# Tuning a minibinder against a Sphingobacteriaceae STAS domain protein

The target is a STAS domain-containing protein from Sphingobacteriaceae, and the sequence used here may be just one domain of it. Its site combines a helical surface rich in hydrophobic side chains, a neighboring strand and a loop near the C-terminus. The binder is a 63-residue minibinder with three helices. All structures and binding effects here are computed, not measured, and may be mistaken.

Target sequence: MEAARITQAQLEEVFSTSAGAVYQSDAERCLYIDFAGKHTKLNFLCLVRLKTAVEKVDIEKMLLDAAAPDLEIISICACEHCFVLDATGILALRELLQGAFVMFKLNHLIKDCLYRLPGSFCI

Starting binder: NSFDRYLYALRKYLQKKLGIKPDPEIIKLFMKMVRNVLNGEFDEEVLKDFLEAIEKEKKKNKQ

Predicted structure:
Amino acid sequence: MEAARITQAQLEEVFSTSAGAVYQSDAERCLYIDFAGKHTKLNFLCLVRLKTAVEKVDIEKMLLDAAAPDLEIISICACEHCFVLDATGILALRELLQGAFVMFKLNHLIKDCLYRLPGSFCI
Amino acid sequence: NSFDRYLYALRKYLQKKLGIKPDPEIIKLFMKMVRNVLNGEFDEEVLKDFLEAIEKEKKKNKQ
Repeated sequence: MEAARITQAQLEEVFSTSAGAVYQSDAERCLYIDFAGKHTKLNFLCLVRLKTAVEKVDIEKMLLDAAAPDLEIISICACEHCFVLDATGILALRELLQGAFVMFKLNHLIKDCLYRLPGSFCI
Repeated sequence: NSFDRYLYALRKYLQKKLGIKPDPEIIKLFMKMVRNVLNGEFDEEVLKDFLEAIEKEKKKNKQ
């Protein structure tokens, strides 16, 4: 059985940009991120940690400080998930994750309200 | 632009989960919601209107 074919047919795209995509699998109860040439399986908590880690990067220092390295290593969940990115890559990952989290919030609000008990007022 | 990406995401979500296509009113309300979320804001009336539009479209496709 080909995992890549099944994964693609079973995945729900949450958000995508020219740099990558975030997917959700209800069957596996997990998420996937396609970014920087990697297809990474992770849970929601690890995705939150990834977003936080990427947002903490001091882009101004990367660009302006001659002593600063040109690359940042983003490692989360005990180094299970690792990205090595320049400033452009950091900004691209921020954009992808921001859109994914907006869609997670909106999809959650829609699901919450559509499936509430009869007579409950959604918001 | 970035709003086109959100609209694409909406179309996929509604087709997959509800089997519907958003009409123009659903799209208009959704884009207001996206803007509000991006600004750290929440408008209960926009959300209510959006969900009513979704329910109306669901009923058309069921009946």

Every mutation is in the binder. Each mutant is built on and compared with the current lead, the best design so far, which at first is the starting binder.

## The strand's edge and the helical surface

The mutation p.Lys16Leu replaces a helix 1 lysine that only grazes target Ala9, Gln10, Leu11 and Glu12. If it is applied, predicted binding stays about flat, and the lead is unchanged. Leu16 finds no lasting partner. Binder Tyr13 gains a hydrogen bond to target Asn107, while binder Tyr6 and Glu55 lose their packing on Met103 and Leu114, respectively. Position 16 probably lies too far out for a hydrophobic side chain to help.

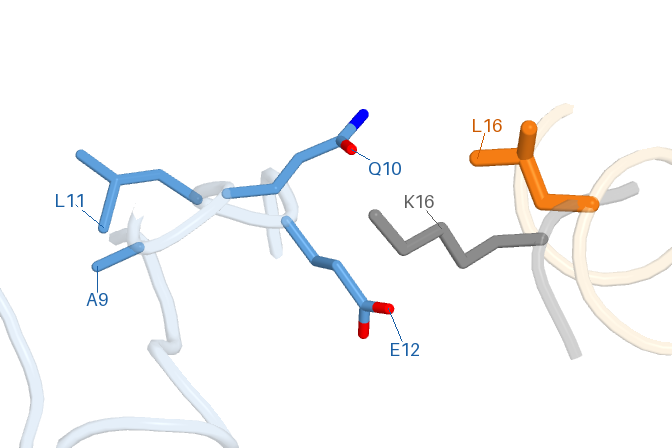
The p.Lys16Leu mutation near target Ala9 to Glu12, with the old side chain gray, the new one orange and target residues blue. Here and below, any dashes link polar atoms that lie close in one sampled model; the text counts only contacts that most of the models share.

In helix 3, Phe50 rests on target Ile110. The p.Phe50Arg mutation is worth a look, because it impairs predicted binding. The mutant has no reliable docked position, so its contacts are unknown. A charged group is likely a poor neighbor for isoleucine, and the ring may also support the binder's own fold.

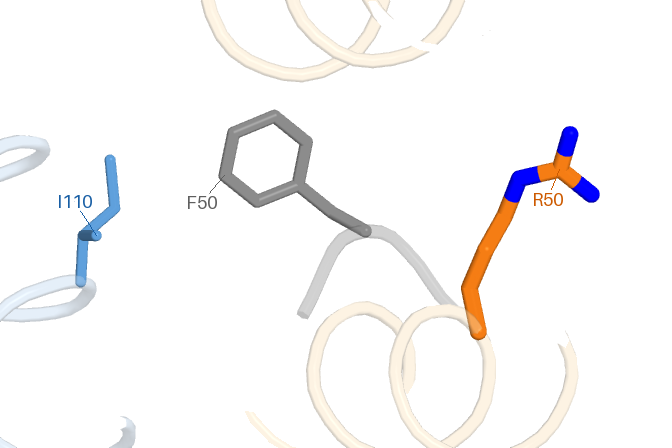
The p.Phe50Arg mutant laid onto the lead's pose, beside target Ile110.

Next, p.Tyr6Ile alters a helix 1 residue that spans target Phe15, Gly99, Val102 and Met103. What happens to predicted binding is that it falls sharply, and the complex becomes uncertain. Glycine leaves room on a helix surface, which a flat ring can plausibly fill better than a short, branched side chain.

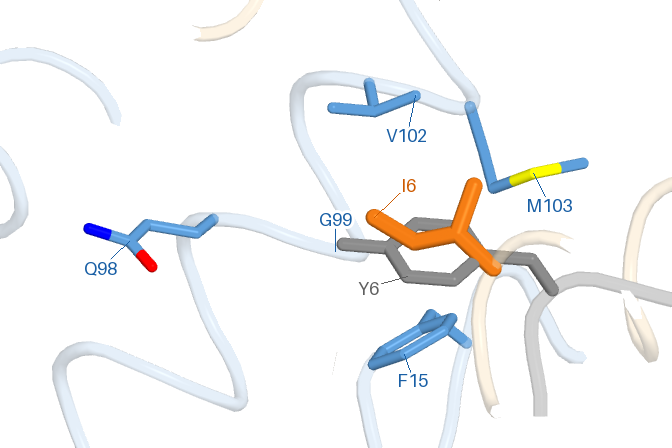
The p.Tyr6Ile mutation with target Phe15, Gln98, Gly99, Val102 and Met103.

A double mutant combines p.Phe30Tyr, in helix 2 against target Met103 and Leu106, with p.Phe50His, against Ile110. If both are applied, binding is expected to drop steeply. No dependable arrangement of the two chains emerges. Each mutation brings polar atoms to a hydrophobic contact, which may be costly, but their effects cannot be separated.

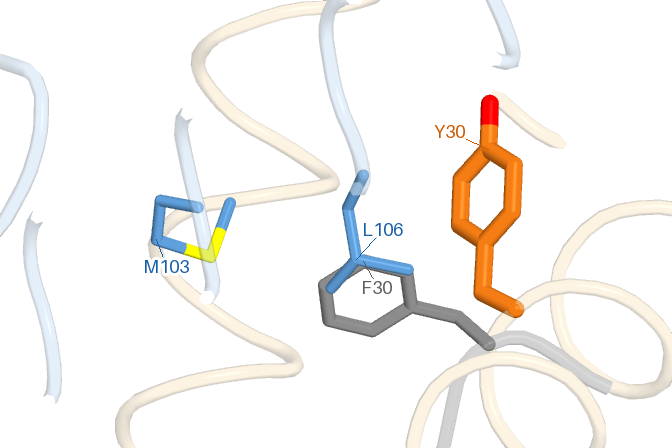
The p.Phe30Tyr mutation of the double mutant, with target Met103 and Leu106.

Lys17, in helix 1, forms salt bridges with target Glu12 and Asp26. Here p.Lys17Arg is worth noting, because it scarcely moves modelled binding, and the lead stands. Arg17 keeps both bridges but lies near the like charge of target Lys111. Either basic side chain seems to serve this acidic pair.

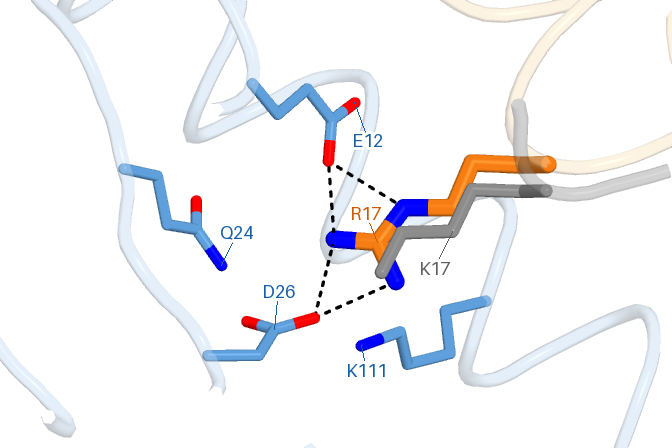
The p.Lys17Arg mutation among target Glu12, Gln24, Asp26 and Lys111.

## Around target Val102, Met103 and Ile110

The next mutant pairs p.Tyr13Ser with p.Val37Met. Tyr13, in helix 1, lies against target Asn107 and Ile110, and Val37, in helix 2, against Val102 and Lys105. What happens to computed binding is that it goes down, and the binder's placement is unresolved. Serine may leave a gap, or methionine may crowd a snug contact; this mutant cannot tell which.

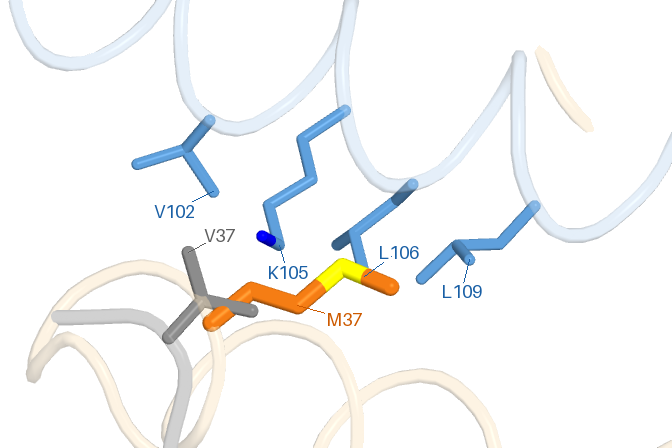
The p.Val37Met mutation laid onto the lead's pose, with target Val102, Lys105, Leu106 and Leu109.

With p.Tyr6Leu, the ring over target Phe15, Gly99, Val102 and Met103 gives way to another aliphatic side chain. If it is applied, predicted binding goes far down, with no trustworthy pose. Leucine and isoleucine branch differently yet fare alike, which suggests that hydrophobicity alone is insufficient and that tyrosine's shape, reach or hydroxyl matters.

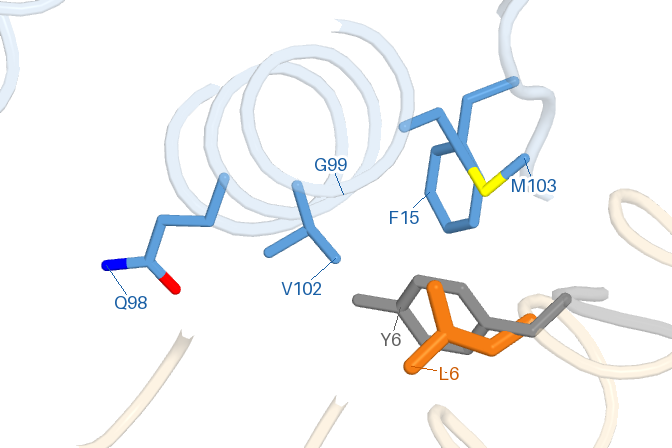
The p.Tyr6Leu mutation with target Phe15, Gln98, Gly99, Val102 and Met103.

One helical turn along, Ala9 sets its methyl group against target Met103. The p.Ala9Gly mutation deserves a look, because it weakens binding in the prediction. The docking is too uncertain to interpret. Glycine removes the methyl and tends to loosen helices, and either effect could explain the loss.

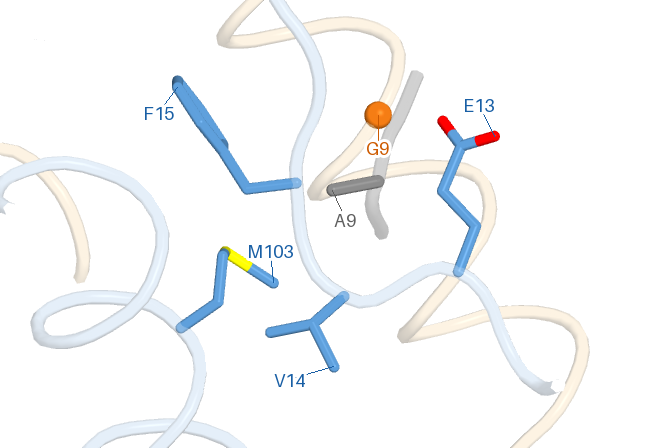
The p.Ala9Gly mutant laid onto the lead's pose, with target Glu13, Val14, Phe15 and Met103.

In helix 2, p.Leu38Tyr changes a residue that sits on target Gln98 and Val102. The expected effect on binding is a decline, and the mutant cannot be placed with confidence. A long, rigid ring may fit poorly where leucine lies comfortably.

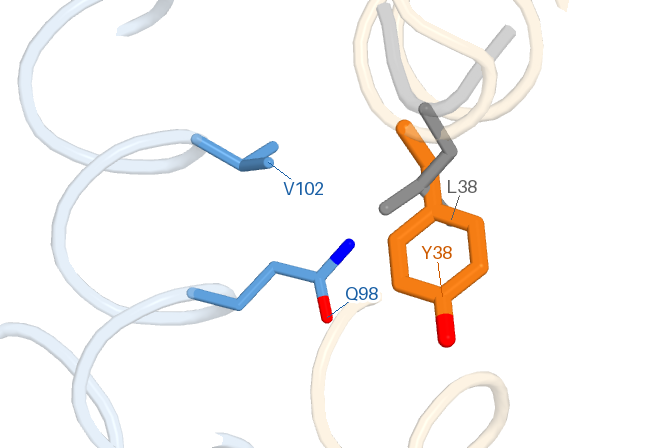
The p.Leu38Tyr mutation beside target Gln98 and Val102.

Another pair joins p.Arg5Lys and p.Val34Ser. Arg5, in helix 1, leans on target Phe15 and Thr17, while Val34, in helix 2, just brushes Leu106. If both are made, modelled binding drops heavily, leaving no credible complex. Lysine lacks arginine's flat end group for packing, and serine may weaken the helix or its core, but neither can be blamed alone.

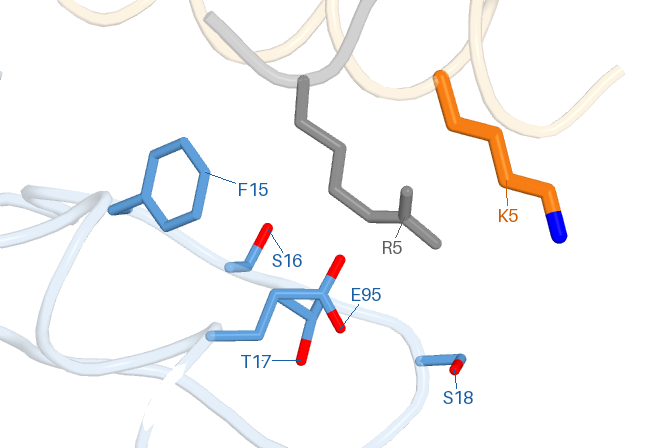
The p.Arg5Lys mutation laid onto the lead's pose, with target Phe15, Ser16, Thr17, Ser18 and Glu95.

The single mutation p.Tyr13Gln revisits the ring that contacts target Asn107 and Ile110. It is worth examining, because it lowers predicted binding. The pose is again doubtful. Glutamine can form hydrogen bonds but, like serine earlier, probably cannot replace the ring's broad contact with Ile110.

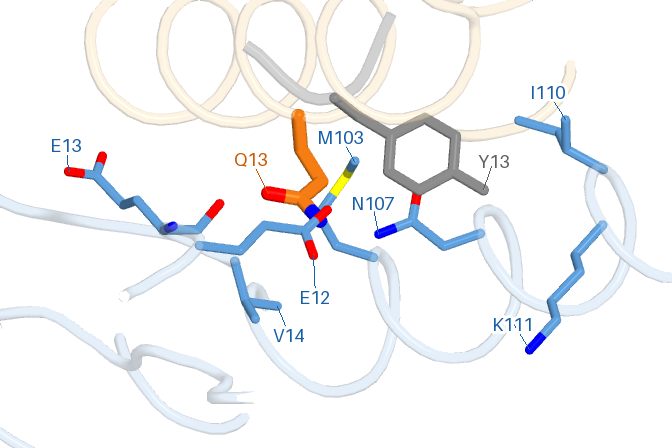
The p.Tyr13Gln mutant laid onto the lead's pose, with nearby target residues including Asn107 and Ile110.

## The flanks at target Leu114 and the strand

In helix 3, p.Glu55Gln removes the charge from a side chain resting on target Leu114. What happens to predicted binding is that it goes up, and this mutant becomes the current lead. Gln55 holds no steady target contact. Binder Tyr13 gains a hydrogen bond to Asn107, while binder Tyr6 leaves Met103 and Leu51 leaves Leu114. These contacts do not explain the gain, since the same hydrogen bond appears with p.Lys16Leu to no net benefit. A neutral group may simply be easier to accommodate near leucine.

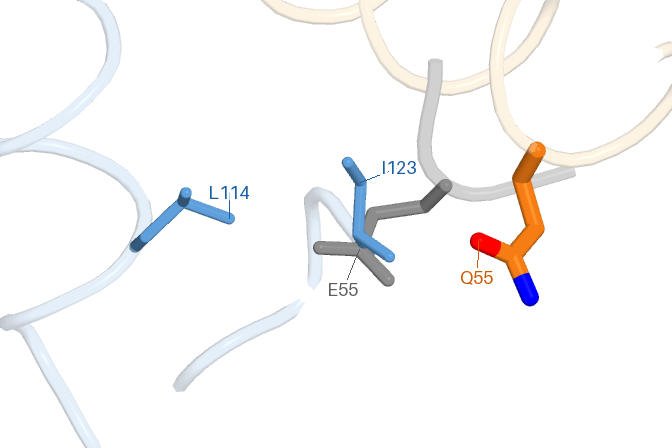
The p.Glu55Gln mutation with target Leu114 and Ile123.

On this new background, p.Arg5Phe replaces the arginine lying on target Phe15 and Thr17. If it is applied, computed binding rises greatly, and the lead now carries both mutations. Phe5 keeps both partners and also packs against target Glu95. At target Ile110, binder Leu47 gains contact as Phe50 loses it. The spot apparently rewards a flat, nonpolar surface more than a positive charge, which also fits the earlier lysine mutant.

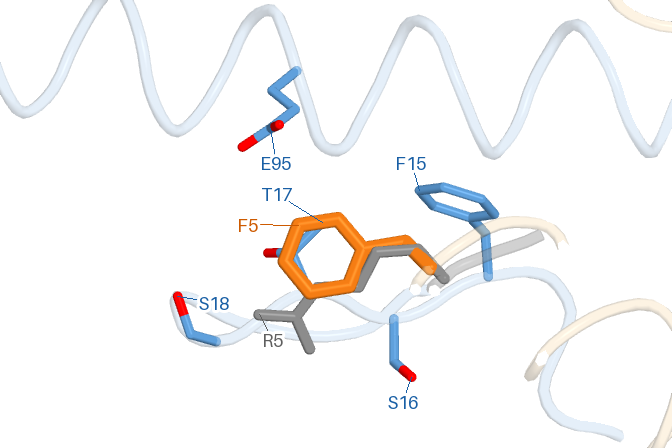
The p.Arg5Phe mutation with target Phe15, Ser16, Thr17, Ser18 and Glu95.

Further along helix 1, Lys12 packs against target Glu13 and forms a salt bridge with it. The p.Lys12Tyr mutation is worth a look, because it severely impairs predicted binding. No convincing docked structure remains. Tyrosine cannot supply the charge, and its bulk may suit this polar strand position poorly.

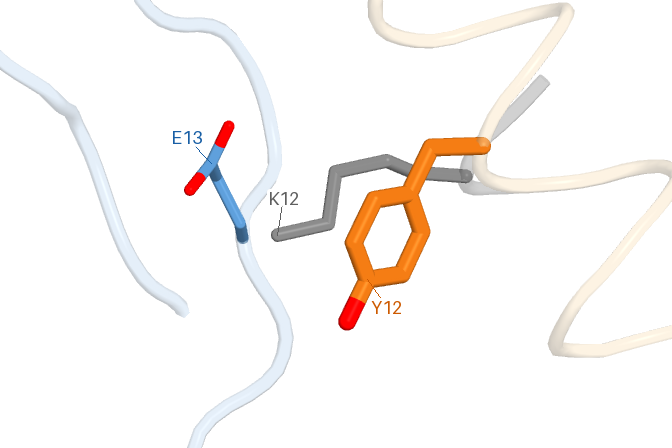
The p.Lys12Tyr mutant laid onto the lead's pose, beside target Glu13.

## From target Leu106 toward the loop

In helix 2, p.Met33Ala shortens a side chain that covers target Leu106. What happens to modelled binding is that it falls a long way. Ala33 hardly reaches Leu106. Binder Tyr13 gains packing on Asn107, but binder Glu44 loses a salt bridge to Arg116, and Leu47 loses Ile110. Methionine likely fills a hydrophobic space and helps keep helix 3 seated.

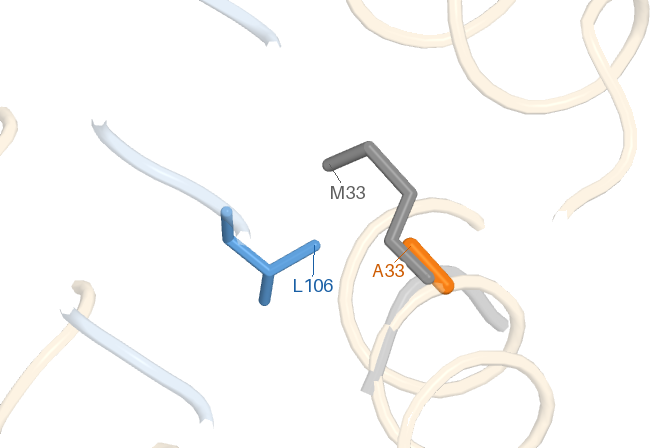
The p.Met33Ala mutation beside target Leu106.

The mutations p.Phe42Val and p.Leu51Val come together. In the current lead, Phe42, in a loop, contacts target Leu109, and Leu51, in helix 3, contacts Cys113 and Phe121. If both are applied, binding is predicted to go up, and this mutant takes the lead. Val42 keeps Leu109, while Val51 meets Ile110, Cys113, Leu114 and Leu117. Binder Tyr13 gains packing on Asn107, and binder Lys17 reaches Ile123 but nears the like-charged Lys111. Binder Lys12 loses its salt bridge to Glu13. Smaller side chains may let helix 3 settle closer, though neither mutation can take the credit alone.

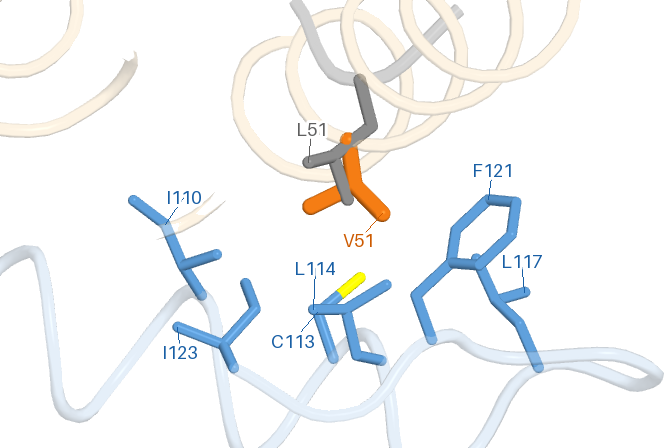
The p.Leu51Val mutation with target Ile110, Cys113, Leu114, Leu117, Phe121 and Ile123.

## What the target wants from a binder

The best design overall carries p.Arg5Phe, p.Phe42Val, p.Leu51Val and p.Glu55Gln. Its predicted binding is far better than the starting binder's, and its interface is modelled with confidence.

Final binder: NSFDFYLYALRKYLQKKLGIKPDPEIIKLFMKMVRNVLNGEVDEEVLKDFVEAIQKEKKKNKQ

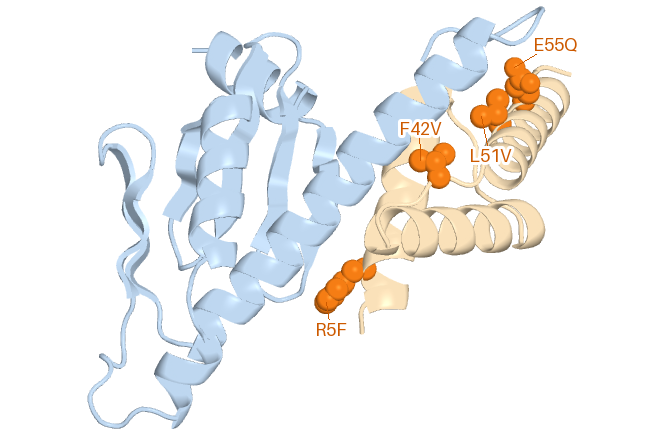
The final complex, with the target pale blue, the binder pale orange and side chains that differ from the start as orange spheres.

The predictions favor an aromatic face on binder helix 1. Phe5 covers target Phe15 and Thr17, Tyr6 lies over Gly99 and Val102, and Tyr13 packs on Ile110 while hydrogen bonding to Asn107. Between them, Ala9 fits against Phe15 and Met103.

On helix 2, they favor keeping hydrophobic Phe30, Met33, Val34, Val37 and Leu38 over target Val102, Met103 and Leu106. The clearest evidence is for Met33 and Leu38, which were mutated singly. Beyond that helix, valines at binder positions 42 and 51 work as a pair, alongside Leu47 and Phe50 on target Ile110. Neutral glutamine is preferred to glutamate at position 55, and in the final model it rests on target Leu114 and Phe121.

Charges fit at the rim, with lysine or arginine at binder position 17 facing target Glu12, and binder Glu44 facing Arg116. Binder Lys12 is best kept near Glu13, even though its salt bridge does not persist. The predictions argue against aliphatic replacements for Tyr6, smaller polar ones for Tyr13, trimming Ala9 or Met33, a positive charge at position 50, and tyrosine at position 12 or 38.